How does a binder grip a surface where small alanines lie among long, charged side chains? That is the problem posed by a helix and its neighbouring strand in small ribosomal subunit protein bS6 from an Anaerolineae bacterium: alanines offer little to bury, and charges are costly to take out of water.

Target sequence: MNEYELVFIIQPNADEARQAAVKERVAAYIAANGGEVTNMRDWGMRRLAYPIRKMSSGFYVITRFRLAPNAVAGLQRELRLNEDVLRGLIVRSDEVAAPAQ

Starting nanobody (VHH): EVQLVESGGGQVETGGSLRLSCQASGSKFPIIVMAWFRQRPGKEREFVATIGISEGTPTYGSSVKGRFTISRDNAKSTVYLQMNSLKPEDTAVYYCYALDGGRSSWGQGTQVTVSS

A model of the two together, with the target as the first chain:
């Protein structure tokens, strides 16, 4: 298990129920693959650095979780396939670039 | 801090049914999901089912899909797990899980035993 941080951006026109549905699916994927969400926080509506699908803003959610490395690609795929998700970025939060010391 | 209390566990014959309940209390934030996990003897905890509190959309683990149904009663802050066509492999401690807007919480677990 590695520790990760996911920042995902929900399209700005999704109402509260659709926002909740995206969070539910992210949590369900992580749990179904033997992981655990440790924290999930809304950062709220923010302007994007550049438009995505002609949207200039989005609703940011930051998630910390544990997951096996071989399940991470599937999470990225789940985010990409969700029509309400503009972007998702997963970074490892328990690893430095050269941990092999 | 969400407190979760499971109930409804017990012993049942193969092919039988049980209904688990989990009541949540004390949450200061909106609950996002509630879920059921289980830990079989000698195994790691595994996912069973989850339901979103806003949309009510369920998701199931592959080993229980078609046999188990998760549902909710938002007025009582309670989720249920209807377990049908039970098999000896379903013998486990079943744990309730909730994620609110800040953190996850776990119940104490309820034992389900399915005899052959």
């Amino acid at each position: 298990m590695n520790e990760y941080e996911l920042v995902f951006i929900i399209q700005p026109n999704a109402d509260e129920a659709r926002q909740a549905a995206v969070k539910e699916r992210v949590a369900a994927y992580i749990a179904a693959n033997g992981g655990e969400v440790t924290n999930m926080r809304d950062w709220g509506m923010r302007r994007l650095a550049y438009p995505i699908r002609k949207m200039s803003s989005g609703f940011y959610v930051i998630t910390r979780f544990r997951l096996a490395p071989n399940a991470v690609a599937g999470l990225q795929r789940e985010l990409r396939l969700n029509e309400d998700v503009l972007r998702g970025l997963i970074v490892r939060s328990d690893e430095v670039a050269a941990p092999a010391q | 801090e969400v407190q979760l209390v499971e109930s409804g566990g017990g012993q049942v014959e193969t092919g039988g049914s049980l209904r688990l309940s989990c009541q949540a209390s004390g949450s200061k934030f909106p609950i996002i999901v509630m879920a059921w996990f289980r830990q079989r003897p000698g195994k790691e905890r595994e996912f069973v089912a989850t339901i979103g509190i806003s949309e009510g959309t369920p998701t199931y683990g592959s080993s229980v899909k078609g046999r188990f149904t998760i549902s909710r009663d938002n007025a009582k802050s309670t989720v249920y797990l209807q377990m049908n066509s039970l098999k000896p492999e379903d013998t486990a401690v079943y744990y309730c899980y909730a994620l609110d807007g800040g953190r996850s919480s776990w119940g104490q677990g309820t034992q389900v035993t399915v005899s052959s």

All structures and outcomes here are model predictions rather than experimental findings. Numbering runs sequentially along each chain, following no antibody scheme. Substitutions are always in the binder, and each design is compared with the reference, the best design so far.

Q: What does G101->D do in CDR3?

A: It is predicted to diminish binding. Glycine only grazes target M40 and R41, and with aspartate the complex has no reliable placement. Repulsion from nearby target D42 may contribute.

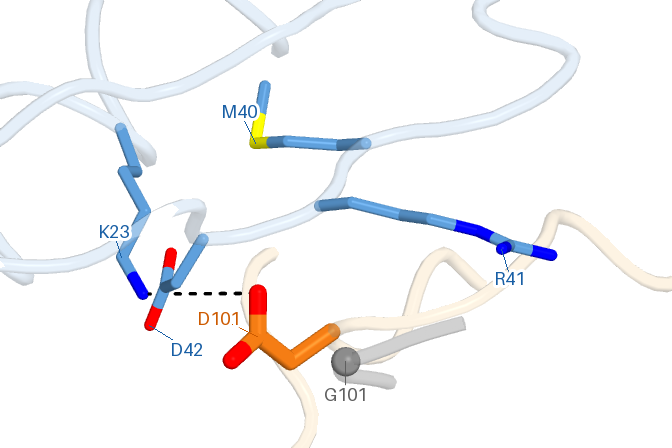
G101->D near target M40, R41 and D42, with the old side chain gray, the new one orange and target residues blue. The close-ups each come from a single predicted structure, whose polar contacts are dashed; the description keeps to bonds found in a majority of the models.

Q: How about G101->M?

A: Predicted binding is about unchanged. Methionine reaches target K23, M40, R41 and D42, and binder I32 gains target M40, yet the added contact brings no clear benefit. Glycine stays.

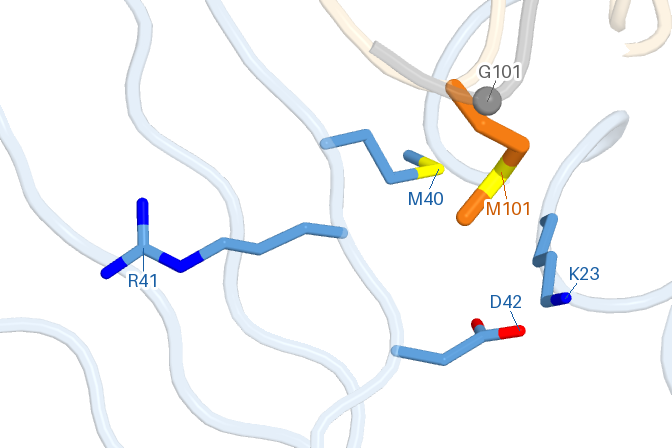
G101->M with target K23, M40, R41 and D42.

Q: What follows from V33->I in CDR1?

A: This is predicted to boost binding and becomes the reference. Isoleucine keeps valine's contact with target E24 and reaches A27, plausibly filling space above that small alanine. Target M40 trades binder L99 for I32.

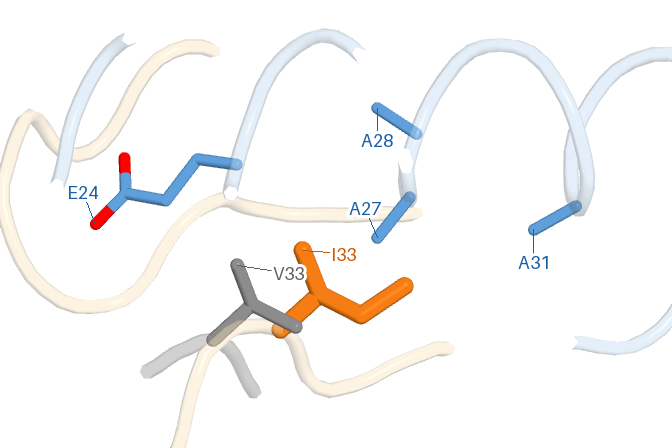
V33->I with target E24, A27, A28 and A31.

Q: And L99->V in CDR3?

A: A boost in binding is predicted, so valine is carried forward. Both side chains rest against target V37, and the contacts do not explain the gain.

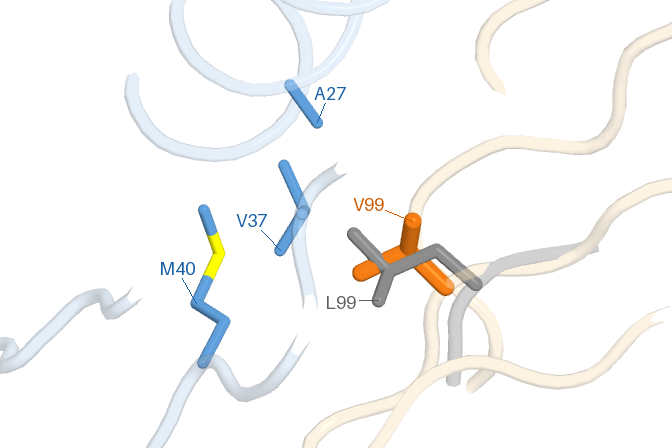
L99->V with target A27, V37 and M40.

Q: What happens with I32->Q in CDR1?

A: Binding is predicted to diminish sharply. Isoleucine lies against target K23, E24 and M40, whereas the glutamine design cannot be placed with confidence. A polar amide probably suits methionine and the carbon stems of those charged residues poorly.

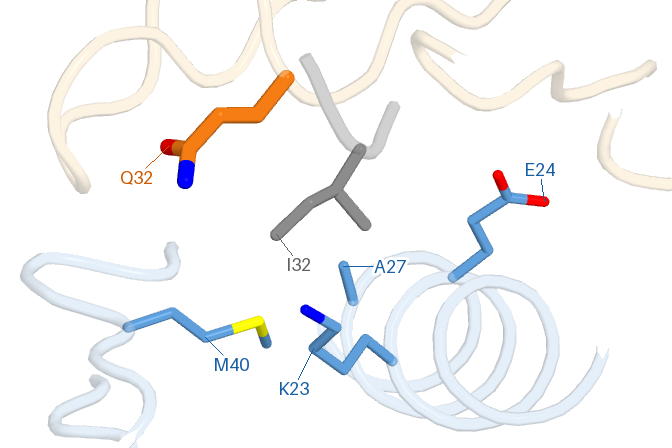
I32->Q with target K23, E24 and M40.

Q: How does G52->M/S104->Y, spanning CDR2 and CDR3, fare?

A: The pair is predicted to diminish binding greatly. Methionine meets target E24, R25 and A28, where glycine only brushes E24. Tyrosine lies against target V37 and T38 but gives up serine's hydrogen bond to the V37 backbone. That loss may matter, though neither substitution is isolated.

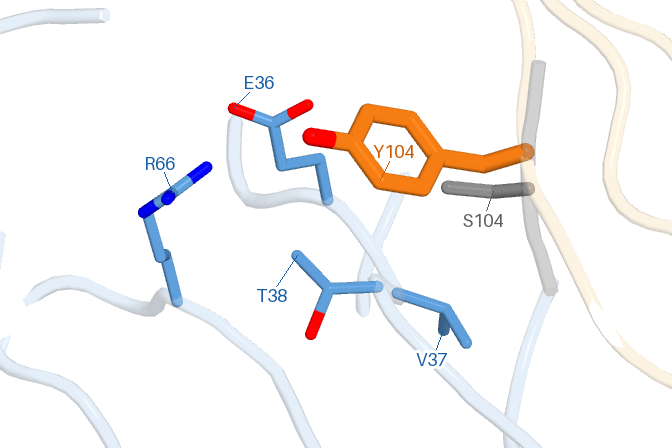
S104->Y with target E36, V37 and T38.

Q: What about G101->Y?

A: It is predicted to diminish binding. Tyrosine hydrogen-bonds to target K23 and contacts D42, which glycine only skims. Elsewhere, binder W106 loses its packing against target E36, while a like-charge approach between binder E55 and target E24 disappears. These mixed changes offer no clear cause.

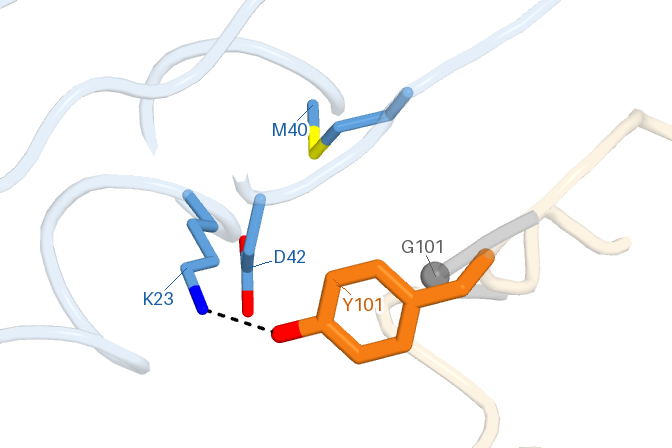
G101->Y with target K23, M40 and D42.

Q: What is the effect of S54->V in CDR2?

A: Predicted binding stays about level, and serine remains. Either residue hydrogen-bonds to target E24 through its own backbone, which may explain the indifference.

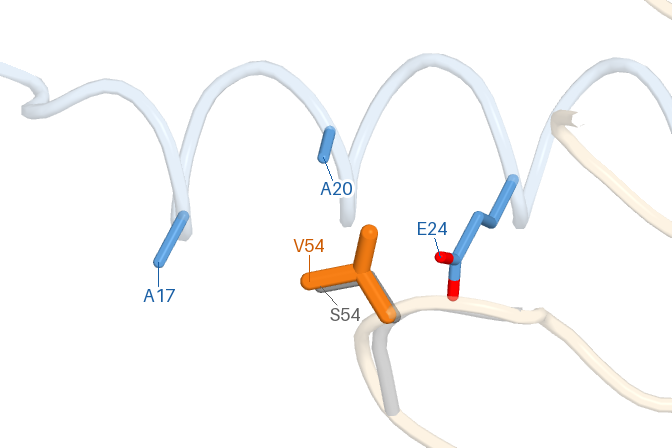
S54->V with target A17, A20 and E24.

Q: What does I32->Y do?

A: Tyrosine is predicted to boost binding and joins the reference. It preserves the packing against target K23, E24 and M40 and adds a hydrogen bond to K23. The ring seems to supply the nonpolar surface of isoleucine while also offering a polar tip.

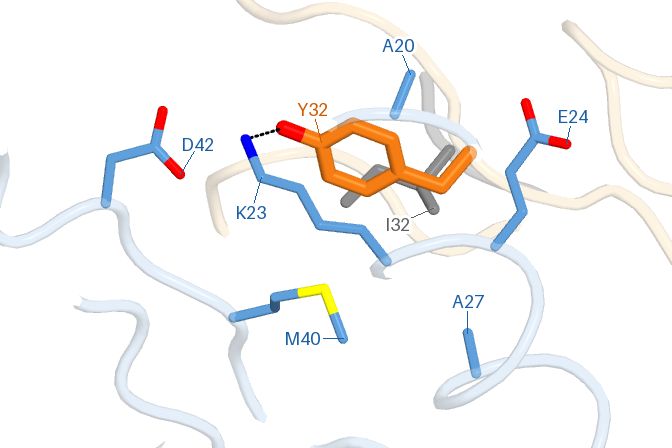
I32->Y with target K23, E24 and M40.

Q: And Y97->R in CDR3?

A: Predicted binding diminishes steeply. Tyrosine lies along target E36 and hydrogen-bonds to the V37 backbone; with arginine, no dependable arrangement emerges. A flexible cation apparently cannot replace that ring and its bond, even beside a glutamate.

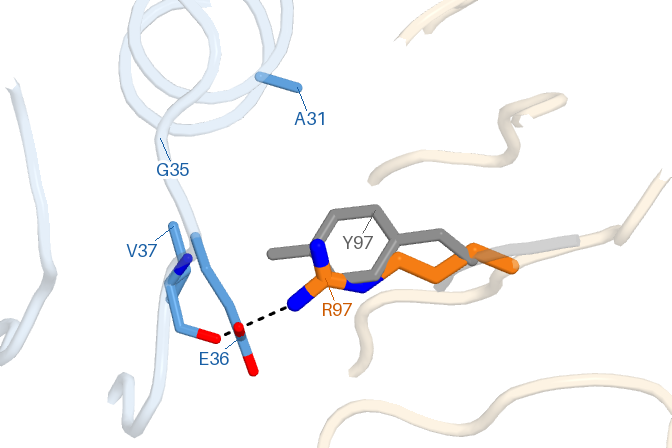
Y97->R with target G35, E36 and V37.

Q: What comes of I33->V/S54->N?

A: Together they are predicted to diminish binding greatly. Valine still touches target E24, A27 and A28, asparagine adds a side-chain hydrogen bond to E24, and the binder's G102 backbone bonds to target N39. The contacts do not explain the drop, although the earlier comparison at position 33 suggests valine contributes.

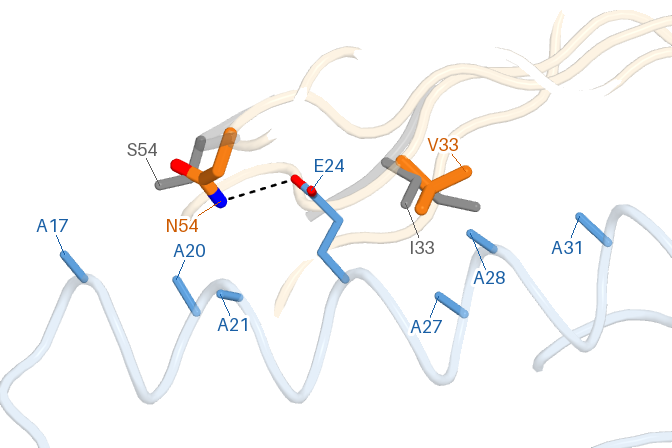
I33->V/S54->N with target A20, E24, A27 and A28.

Q: How does I33->Y fare?

A: It is predicted to diminish binding severely. Isoleucine fits against target E24, A27 and A28, but the tyrosine design has no trustworthy placement. The ring is probably too large for this space against the helix.

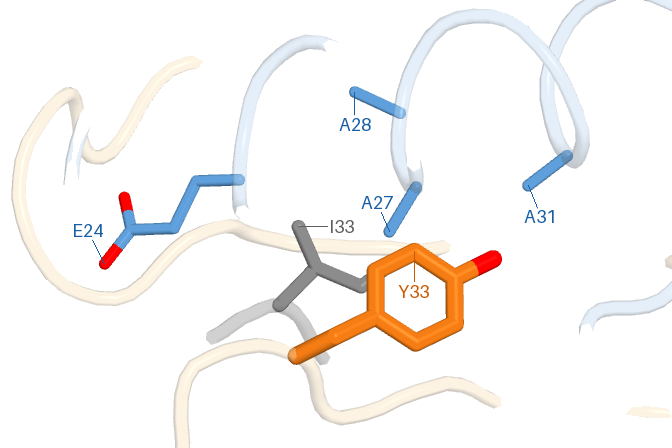
I33->Y with target E24, A27, A28 and A31.

Q: What about F29->S/I53->M, in CDR1 and CDR2?

A: This design is predicted to boost binding, and both substitutions are kept. Neither residue at 29 touches the target consistently, and position 53 exchanges a backbone hydrogen bond to target E24 for a glancing contact. Elsewhere, binder E55 gains a salt bridge to target R25, binder V99 reaches target M40, and binder S104 settles against target T38. The benefit may be indirect, through loop positioning, and cannot be assigned to either substitution.

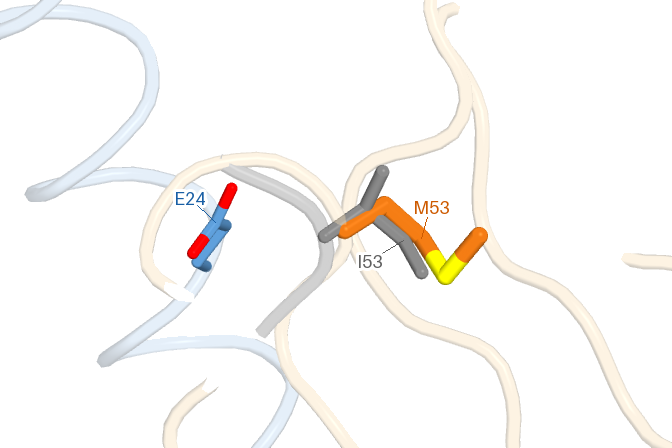
I53->M with target E24.

Q: What happens with I33->V/G101->R?

A: Binding is predicted to diminish. Valine retains the same helix partners, arginine forms a salt bridge with target D42, and binder G102 bonds to target N39. However, binder V99 leaves target M40, and binder S104 loses its packing and backbone bond with target T38. These losses may outweigh the new charge pair.

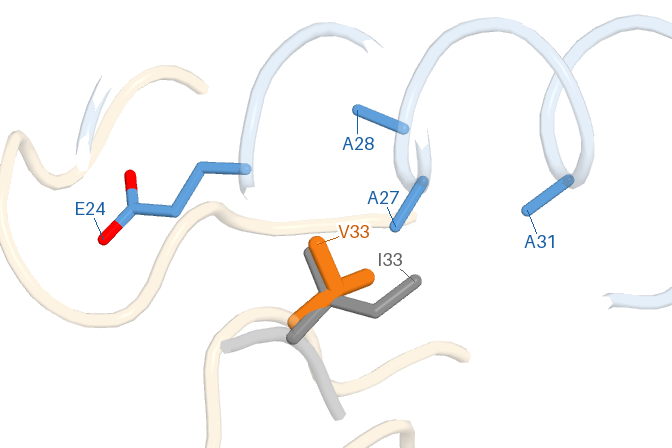
I33->V with target E24, A27 and A28.

Q: And G101->R/S104->N, both in CDR3?

A: This pair is also predicted to diminish binding. The links to target D42 and N39 appear again, and binder V99 again loses target M40. Asparagine keeps the bond to the target V37 backbone and adds one to E36, but lets go of T38. Both arginine designs thus seem to disturb the fit along the strand, though neither tests arginine alone.

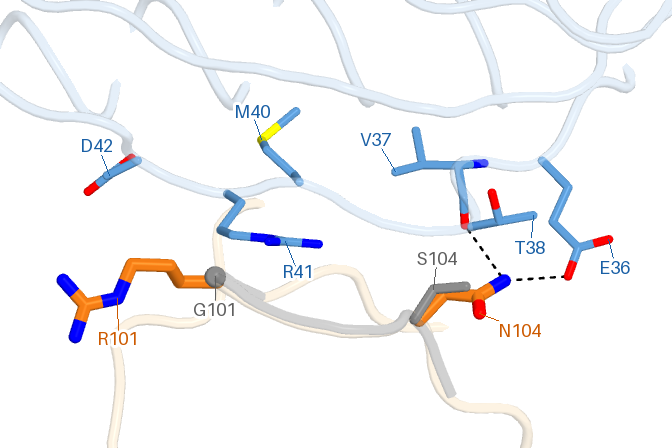
G101->R/S104->N with target E36, V37, T38 and D42.

Q: What does Y32->E do?

A: Glutamate is predicted to diminish binding sharply, and the design's placement is uncertain. Tyrosine covers target K23, E24 and M40. A carboxylate could in principle pair with K23, but it lacks the ring's surface and may repel E24.

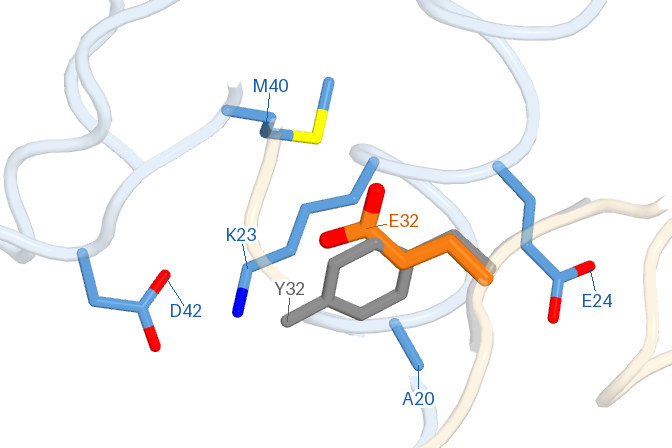
Y32->E, laid onto the earlier design's pose, with target K23, E24 and M40.

Q: How about G52->L?

A: Little changes in predicted binding, so glycine stays. Leucine makes fuller contact with target E24, while binder E55 loses its contact with target A21 and its backbone bond to E24. Gain and loss may cancel.

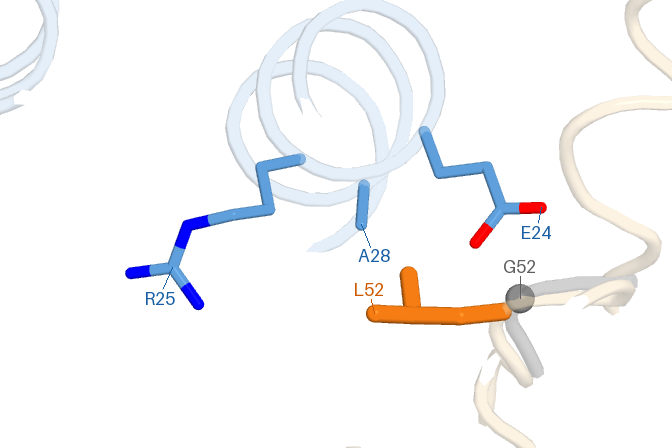
G52->L with target E24, R25 and A28.

Q: What follows from S54->K/Y97->V?

A: Greatly diminished binding is predicted. Lysine keeps the backbone bond to target E24 and reaches A17, but valine loses tyrosine's hold on target E36 and V37. The salt bridge to target R25, the backbone bond to T38 and binder V99's contact with target M40 also go. Losing tyrosine is the likelier cause, given Y97->R, but this pair cannot establish it.

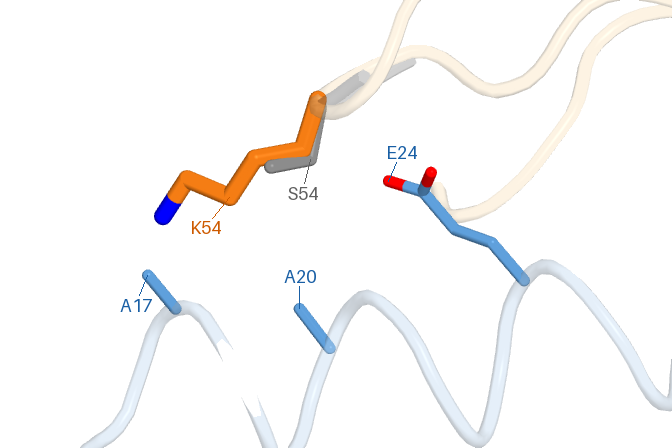
S54->K with target A17, A20 and E24.

Q: What is the effect of Y32->A?

A: Alanine is predicted to diminish binding. It merely brushes target E24, giving up K23 and M40, and binder S104 no longer packs against target T38. A methyl group seems too small to cover this patch, though it costs less than glutamate does.

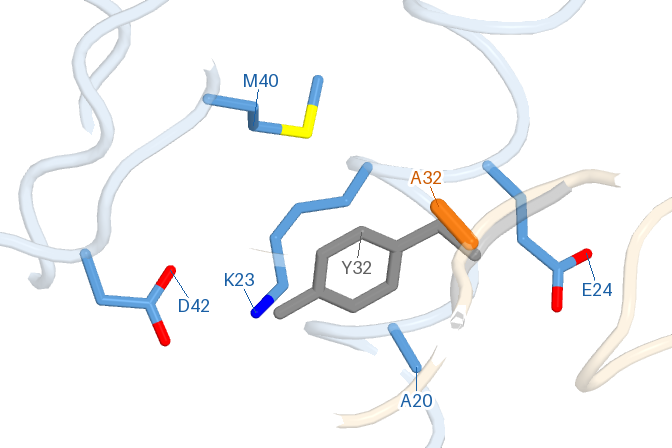
Y32->A with target K23, E24 and M40.

The best design overall carries F29->S/I32->Y/V33->I/I53->M/L99->V. Together these substitutions are predicted to boost binding greatly over the start, with a confidently modelled interface.

Final sequence: EVQLVESGGGQVETGGSLRLSCQASGSKSPIYIMAWFRQRPGKEREFVATIGMSEGTPTYGSSVKGRFTISRDNAKSTVYLQMNSLKPEDTAVYYCYAVDGGRSSWGQGTQVTVSS

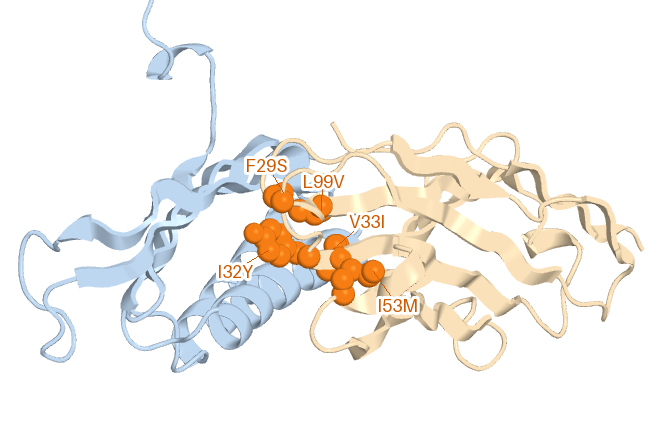
The whole final complex, with the target pale blue, the binder pale orange and side chains that differ from the start as orange spheres.

What, then, does this target want? Along its helix, the predictions favor nonpolar surface of a suitable size: binder Y32 across target K23, E24 and the strand's M40, with a hydrogen bond to K23, and binder I33 against target A27 and A28. Framework F37 and F47 cover target A31, while binder E55 pairs with target R25. Binder S29 and M53 are favored together, with little direct contact.

Along the strand, the predictions favor tyrosine at binder 97 and serine at 104 for hydrogen bonds to the target backbone, and compact valine at 99 against target V37 and M40. Framework R45 and W106 engage target E36. The predictions argue against glutamine, glutamate or alanine at binder 32, tyrosine or a return to valine at 33, and replacing Y97. Glycine suffices at binder 52 and 101, where larger side chains can add contacts without any predicted boost in binding.